User: The target is a transcriptional regulator from an unclassified Oleiphilus, possibly just one domain of it.

Target sequence: MSIEIPVYMMRRPETCRTLGKGRTAFYNDISKGLMTPGVAITSRTVAWPSDEVFAVMKARIAGKSEAELKELVQNLLERRELGEA

Starting nanobody, numbered sequentially along the chain: QVQLQESGGGLVQPGGSLTLSCAASGYTSSIKATGWFRQAPGKENEGVAAISIRSGSTTYADSVKGRFTISRDNAKDTVYLRMNSLKPEDTAIYYCASSLYDSYHPFAYAYWGQGTQVTVSS

Co-folded model of the target and the binder:
Amino acid sequence: MSIEIPVYMMRRPETCRTLGKGRTAFYNDISKGLMTPGVAITSRTVAWPSDEVFAVMKARIAGKSEAELKELVQNLLERRELGEA
Amino acid sequence: QVQLQESGGGLVQPGGSLTLSCAASGYTSSIKATGWFRQAPGKENEGVAAISIRSGSTTYADSVKGRFTISRDNAKDTVYLRMNSLKPEDTAIYYCASSLYDSYHPFAYAYWGQGTQVTVSS
């Protein structure tokens, strides 16, 4: 039996822990298109949709290439823009 | 989908001025904020200034307030950073970046330029 967890907004410490990344590596991933940028909660705070974090985690577990990760991230961003996230 | 190109960096004496430009191309209608960030050797990237595309509101790092001005061309595809009273501490690679959100947090910025060097030295 699977237990589905609702999508929630994950802050940076949990996101980094989930991805096994330090803060600097995580920031570099965002700047290189290997991770989605944080969603602004306020002008100074950000959080990540948990389903995006898990999608990237699962892709890395599956051994996806950088090109495949960038494509995934691009698709995730398109879903944000269309309001489908 | 959004490409950013910085220009205007260079070598300048302390007390001097430079103006950096950030030209955006591609799907620029999605951009909600544009900002300048800088990275000095051995330091983390830090926010310098940002401008909200819709409201025109600006935010500055404390270290540059009163010396730097961010502005936007009314044509909306170019953002400028006018830097006055430059100090050696301002030496860094300056990056233009854009966000899909009205935010000043660097982790909200998805699109980044390649950077332009600013060196302040006598």
């Amino acid at each position: 039996m699977s237990i589905e967890i609702p999508v929630y907004m994950m802050r940076r410490p949990e996101t980094c822990r989930t991805l096994g990344k330090g803060r600097t590596a995580f920031y570099n991933d965002i700047s290189k298109g290997l991770m989605t940028p944080g969603v602004a909660i306020t002008s100074r705070t950000v959080a990540w949709p948990s389903d995006e974090v898990f999608a990237v985690m699962k892709a890395r577990i599956a051994g996806k290439s950088e090109a495949e990760l960038k494509e995934l991230v691009q698709n995730l961003l398109e879903r944000r823009e269309l309001g489908e996230a | 989908q959004v490409q950013l190109q910085e220009s205007g960096g260079g070598l300048v004496q302390p007390g001097g001025s430079l103006t950096l430009s950030c030209a955006a191309s591609g799907y620029t209608s999605s951009i909600k904020a544009t900002g300048w960030f800088r990275q000095a050797p051995g330091k983390e990237n830090e926010g310098v200034a940002a401008i909200s595309i819709r409201s025109g509101s600006t935010t500055y790092a404390d270290s540059v307030k009163g010396r730097f001005t961010i502005s936007r061309d009314n044509a909306k595809d170019t953002v400028y950073l006018r830097m006055n009273s430059l100090k050696p501490e301002d030496t860094a690679i300056y990056y233009c970046a854009s966000s899909l959100y009205d935010s000043y947090h660097p982790f909200a910025y998805a699109y980044w330029g390649q950077g332009t060097q600013v060196t302040v030295s006598s």

Reply: Every structure and outcome here is a model's prediction, untested by experiment.

User: The first trial is Y101D. The binder's Tyr101, in the CDR3 loop, rests against the target's Val39 and Ala40 and hydrogen-bonds to its Arg80. What happens?

Reply: The variant is far less likely to bind, by the model, which finds no reliable placement for it. Aspartate could in principle pair with arginine, but it is probably too short here and has no ring to cover Val39 and Ala40. The starting design remains the parent, the one each swap is made on and compared with.

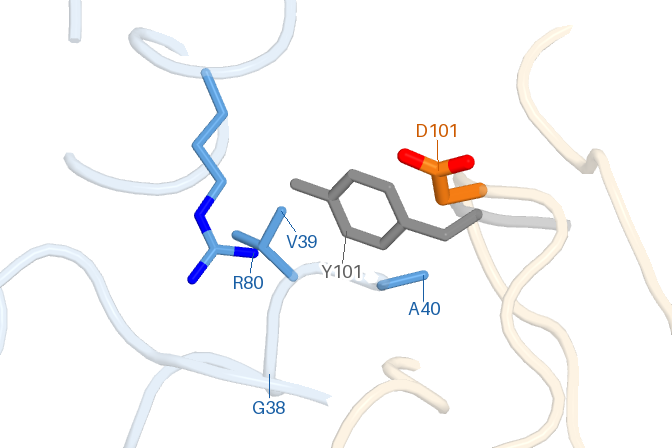
Y101D laid onto the parent's pose, with the old side chain gray, the new one orange, and target Val39, Ala40 and Arg80 blue. Dashes in these pictures mark polar contacts in a single prediction; the description keeps to bonds found in a majority of the models.

User: What about Y27S? The binder's Tyr27, in CDR1, only grazes the target's Glu81.

Reply: Predicted binding is essentially unchanged, so the parent stays. Ser27 makes no lasting contact, while the binder's Gln1 now meets the target's Gln74. The ring seems to contribute little.

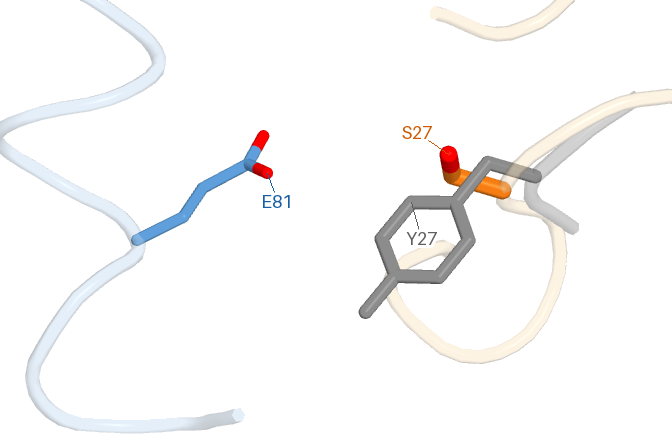
Y27S beside target Glu81.

User: And F107M? Phe107 in CDR3 nestles among the target's Arg12, Arg23, Phe26, Tyr27, Ile30 and Trp48, with a backbone-to-backbone hydrogen bond to Gly38.

Reply: By the model, binding becomes far less likely, and the swap is dropped. No dependable pose emerges. A flexible methionine probably cannot fill this aromatic-rich pocket as a flat ring does.

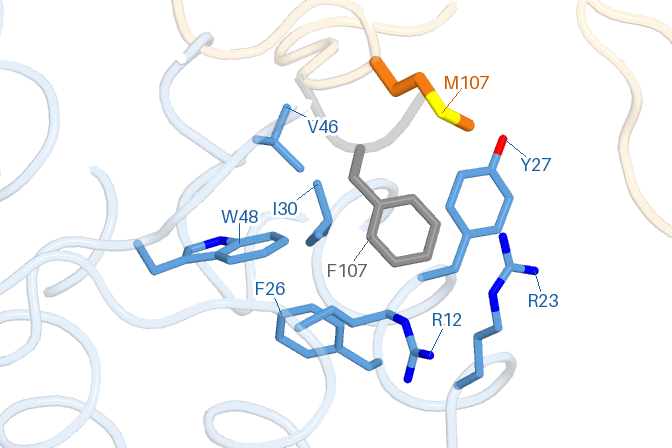
F107M laid onto the parent's pose, among target residues including Phe26, Tyr27 and Trp48.

User: Ser103 in CDR3 hydrogen-bonds to the backbone of the target's Ser43. What does S103K do?

Reply: It is predicted to bind more weakly, so serine stays. Lys103 lies along the target's Ala40, Thr42 and Ser43, but the hydrogen bond is gone. Broader contact apparently does not replace a well-placed hydroxyl.

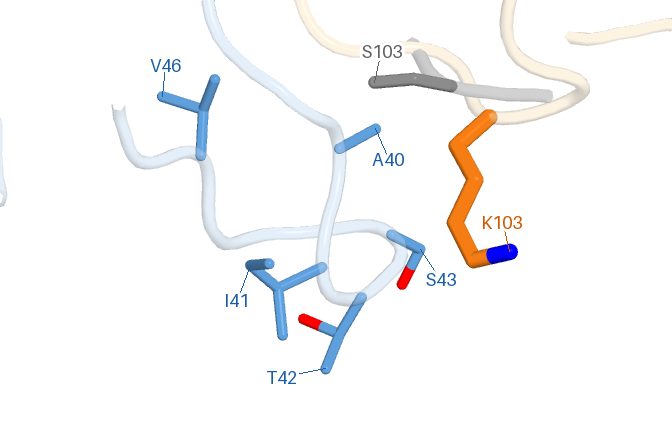
S103K with target Ala40, Thr42 and Ser43.

User: Next is H105L. His105 in CDR3 leans on the target's Arg44 and Val46.

Reply: The model finds it about as likely to bind as the parent, which is retained. Leu105 keeps those contacts and adds the target's Thr45, suggesting that the ring is dispensable but a greasier side chain brings no benefit.

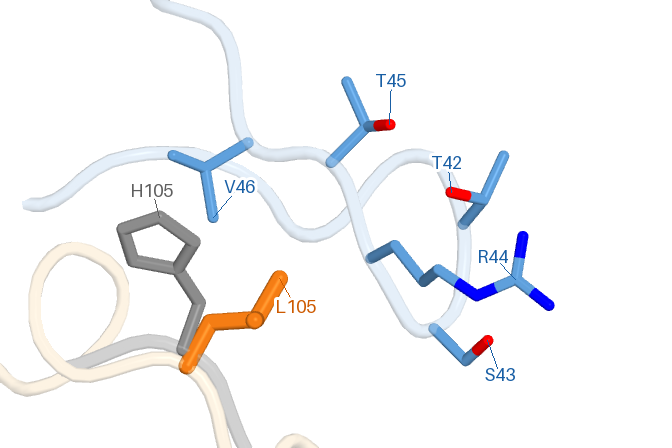
H105L with target Arg44, Thr45 and Val46.

User: How does Y101V fare, replacing the tyrosine that meets the target's Val39, Ala40 and Arg80?

Reply: It is much less likely to bind, by the model, and is set aside with no trustworthy pose. Valine is hydrophobic, but presumably too short to span this patch, and its side chain cannot hydrogen-bond.

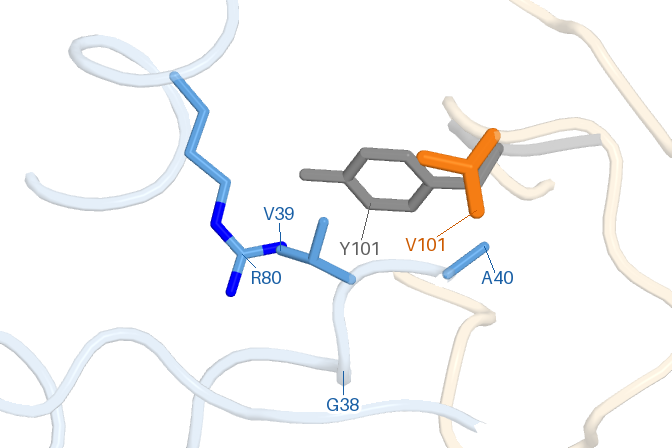
Y101V near target Val39, Ala40 and Arg80.

User: Tyr109 in CDR3 just brushes the target's Ile30 and Pro37. What comes of Y109S?

Reply: The model makes binding far less likely and cannot settle on a complex, so Tyr109 is kept. Its light contacts do not explain this. The ring may support the shape of CDR3, though that is a guess.

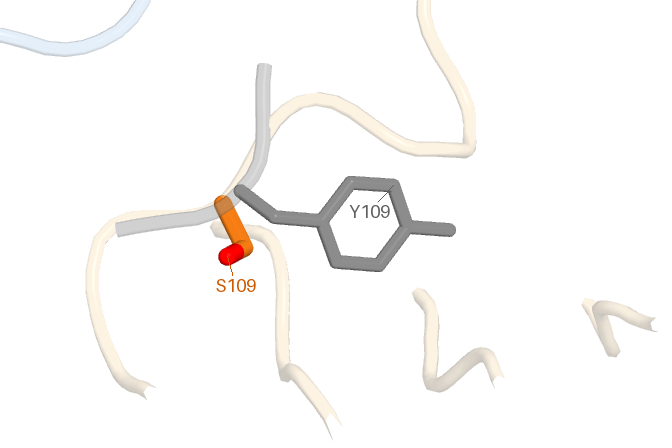
Y109S laid onto the parent's pose, with no target residue close enough to draw.

User: Y101F removes only the hydroxyl from the tyrosine that lies on the target's Val39 and Ala40 and bonds to Arg80. What is the result?

Reply: This variant is far less likely to bind, by the model, and is not kept. It has no reliable pose despite retaining the ring, which points to the hydroxyl, and probably its bond to Arg80, as important.

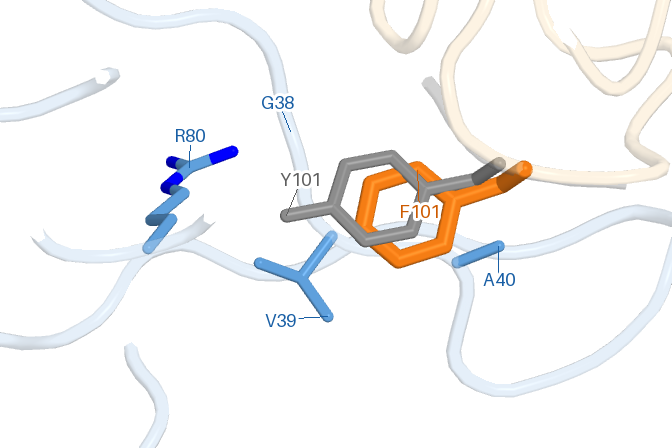
Y101F with target Val39, Ala40 and Arg80.

User: And Y101M, at that same site against the target's Val39, Ala40 and Arg80?

Reply: It is predicted to bind much more weakly, leaving the parent in place. Met101 still touches Val39 and Ala40 but makes no bond to Arg80. Nonpolar contact alone appears insufficient.

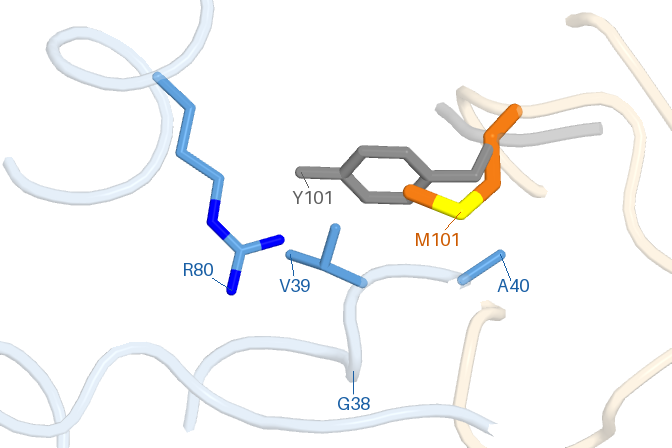
Y101M alongside target Val39, Ala40 and Arg80.

User: Y27I changes the binder's CDR1 tyrosine that skims the target's Glu81. Does it matter?

Reply: Predicted binding stays about level, and the parent is unchanged. Ile27 has no persistent contact with the target. With both serine and isoleucine tolerated, this position looks peripheral.

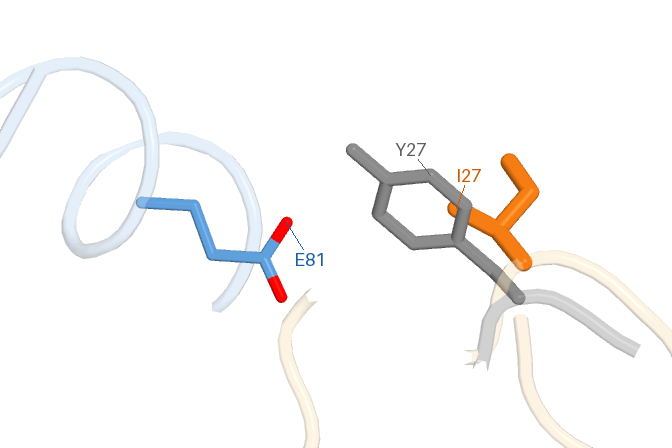
Y27I beside target Glu81.

User: What about D102H? Asp102 in CDR3 has only glancing contact with the target's Ser43.

Reply: Weaker binding is predicted, so aspartate stays. His102 grazes the target's Ala40 instead, which explains little. Aspartate's charge or small size may help the loop hold its shape.

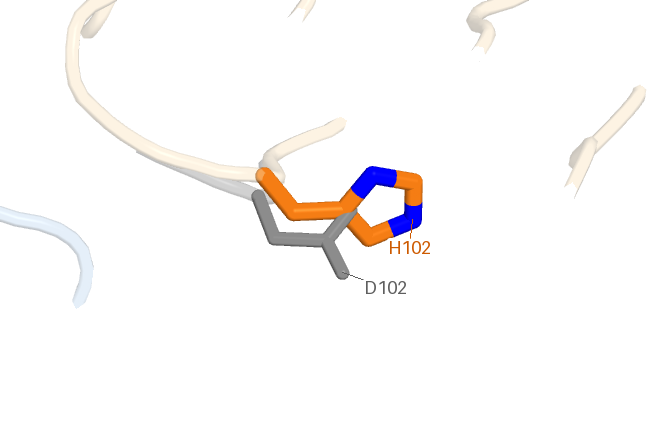
D102H, with no target residue near enough to show.

User: Ala110 in CDR3 sits against the target's Pro37. How does A110L do?

Reply: It is predicted to bind more weakly and is not carried forward. Leu110 keeps Pro37 and also reaches the target's Leu77, but its bulk may nudge the neighboring loop out of its best fit.

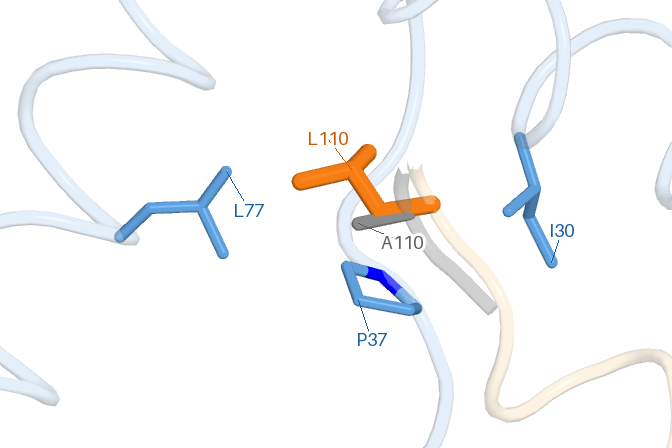
A110L with target Ile30, Pro37 and Leu77.

User: Next is H105N, replacing the histidine that leans on the target's Arg44 and Val46.

Reply: This one is predicted to bind more tightly and becomes the parent. Asn105 preserves both contacts and adds a hydrogen bond to the backbone of Arg44. That bond is the likely gain, since leucine, similar in size but unable to form it, made no real difference.

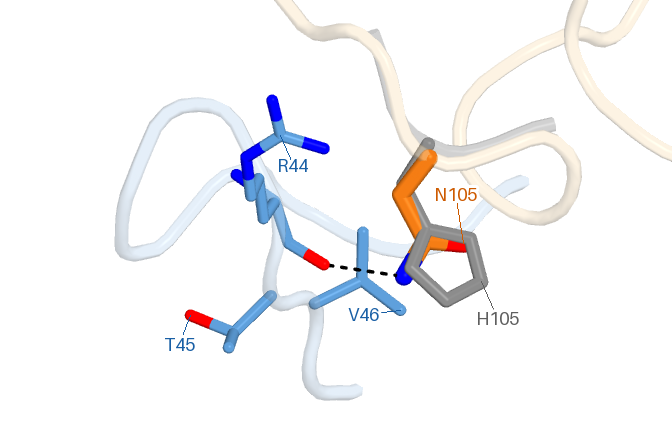
H105N with target Arg44, Thr45 and Val46.

User: In this parent, Phe107 contacts the target's Arg12, Arg23, Phe26, Tyr27 and Trp48, and its backbone bonds to Gly38. What does F107Q do?

Reply: Much weaker binding is predicted, and phenylalanine stays. Gln107 holds the backbone bond but otherwise meets only the target's Ile30 and Trp48. A polar amide seems a poor filler for this pocket, and the backbone bond does not make up for it.

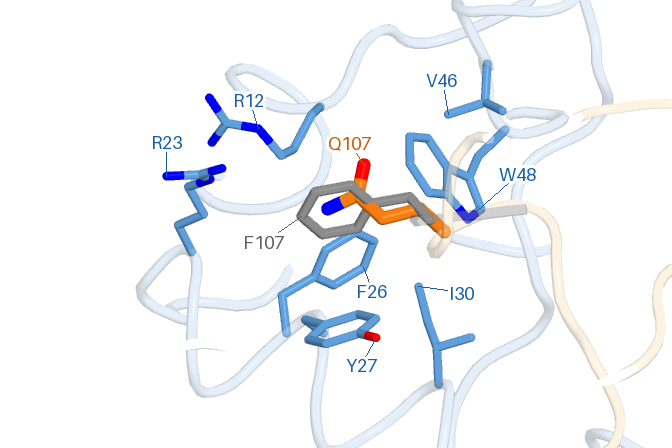
F107Q among target residues including Phe26, Ile30 and Trp48.

User: And Y101L? The binder's Tyr101 still covers the target's Val39 and Ala40 and bonds to Arg80.

Reply: By the model, it is far less likely to bind, with no credible pose, so the H105N parent stands. Leucine, like the other replacements, presumably lacks the combination of a ring and a hydroxyl at its tip.

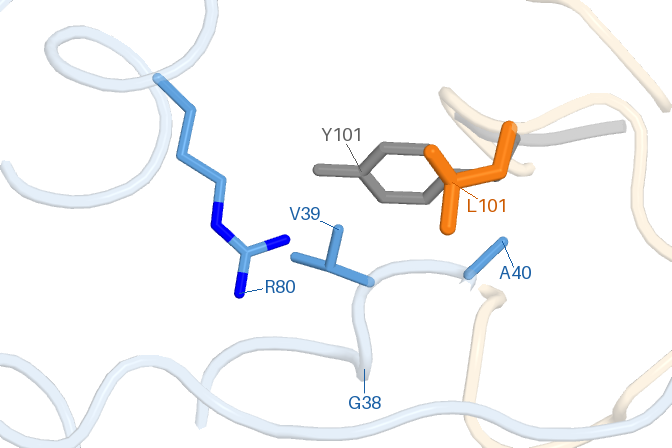
Y101L near target Val39, Ala40 and Arg80.

User: D102Q replaces the aspartate that lightly touches the target's Ser43. What follows?

Reply: The variant is predicted to bind far more weakly and is discarded. Gln102 touches Ser43 just as lightly, so the contacts offer no explanation. Both glutamine and histidine add size and remove a negative charge, and either change could be responsible.

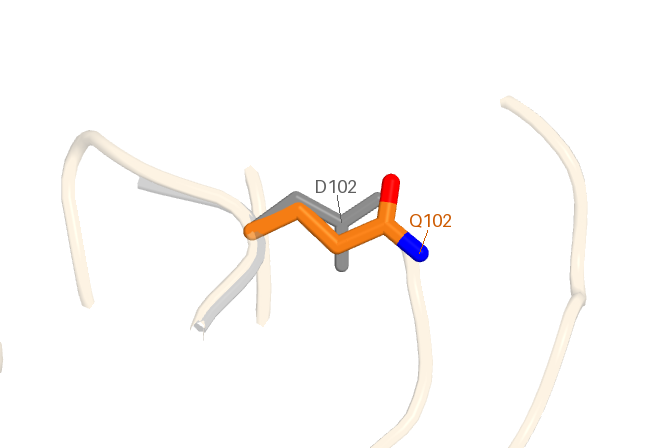
D102Q, with no target residue within drawing range.

User: What of Y109D, at the tyrosine that brushes the target's Ile30 and Pro37?

Reply: Binding is much less likely, by the model, and the parent is kept. As with serine, no convincing complex forms. Both results fit a structural role for the large ring, though the contacts do not establish one.

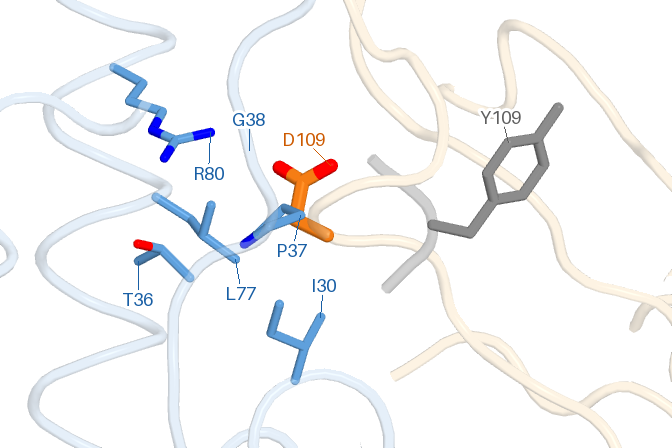
Y109D laid onto the parent's pose, near target residues including Ile30, Pro37 and Arg80.

User: Tyr104 in CDR3 shares a backbone-to-backbone hydrogen bond with the target's Ser43 and rests on its Arg44. How does Y104M fare?

Reply: It is predicted to bind about as tightly, and is not adopted. Met104 keeps the backbone bond but loses Arg44, and the binder's framework Asn45 loses contact with the target's Tyr27. Position 104 seems to work mainly through its backbone.

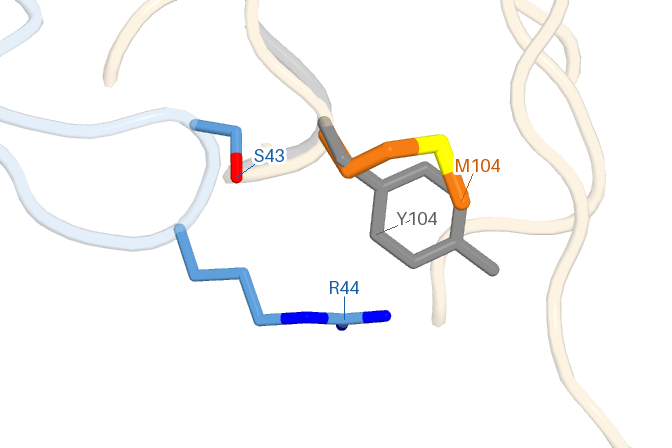
Y104M with target Ser43 and Arg44.

User: In the parent, Pro106 of CDR3 makes only faint contact with the target's Tyr27. What does P106M do?

Reply: Tighter binding is predicted, and this becomes the parent. Met106 settles against that tyrosine, which sits on a target helix. The longer, sulfur-containing side chain probably suits the aromatic ring, and removing proline's backbone constraint may also help.

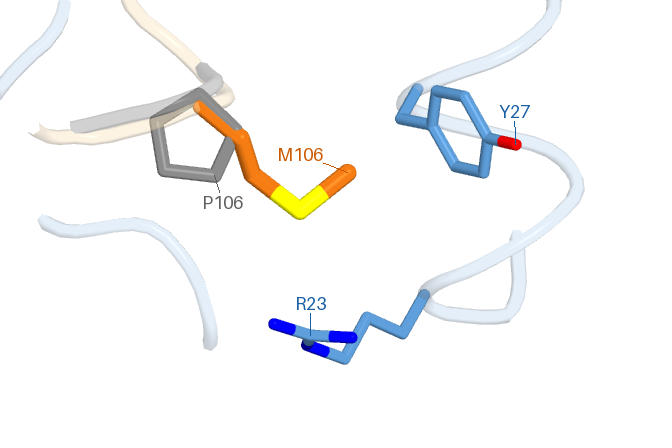
P106M with target Arg23 and Tyr27.

User: Which design is best overall?

Reply: It is H105N+P106M, which has a confidently modelled interface and is far more likely to bind than the starting nanobody, by the model.

Final sequence: QVQLQESGGGLVQPGGSLTLSCAASGYTSSIKATGWFRQAPGKENEGVAAISIRSGSTTYADSVKGRFTISRDNAKDTVYLRMNSLKPEDTAIYYCASSLYDSYNMFAYAYWGQGTQVTVSS

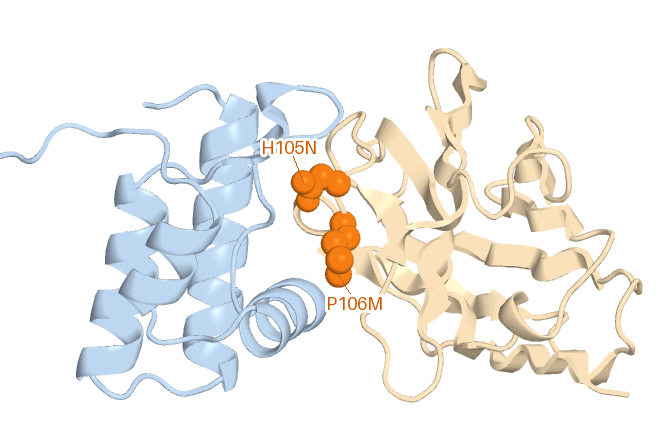
The whole final complex, with the target pale blue, the binder pale orange, and the side chains changed by H105N+P106M as orange spheres.

User: What does this target want from a binder?

Reply: The predictions favor an interface carried by CDR3, with two aromatic anchors. Phe107 fills the pocket around the target's Phe26, Tyr27 and Trp48, while Tyr101 covers the target's Val39 and Ala40 and offers a hydroxyl to Arg80.

Along the target's Ser43 and Arg44 loop, they favor compact polar side chains that bond to its backbone, namely the binder's Ser103 and Asn105, together with the backbone of position 104. Methionine is preferred to proline at binder position 106, against the target's Tyr27. In the framework, Glu44 forms a salt bridge with the target's Arg23, Asn45 hydrogen-bonds to its Tyr27, and Trp112 touches its Ser31, though no swap tests these.

The binder's position 27 appears tolerant. The predictions argue against replacing either anchor, putting lysine at 103 or leucine at 110, or changing Asp102 and Tyr109, which seem to matter despite hardly touching the target.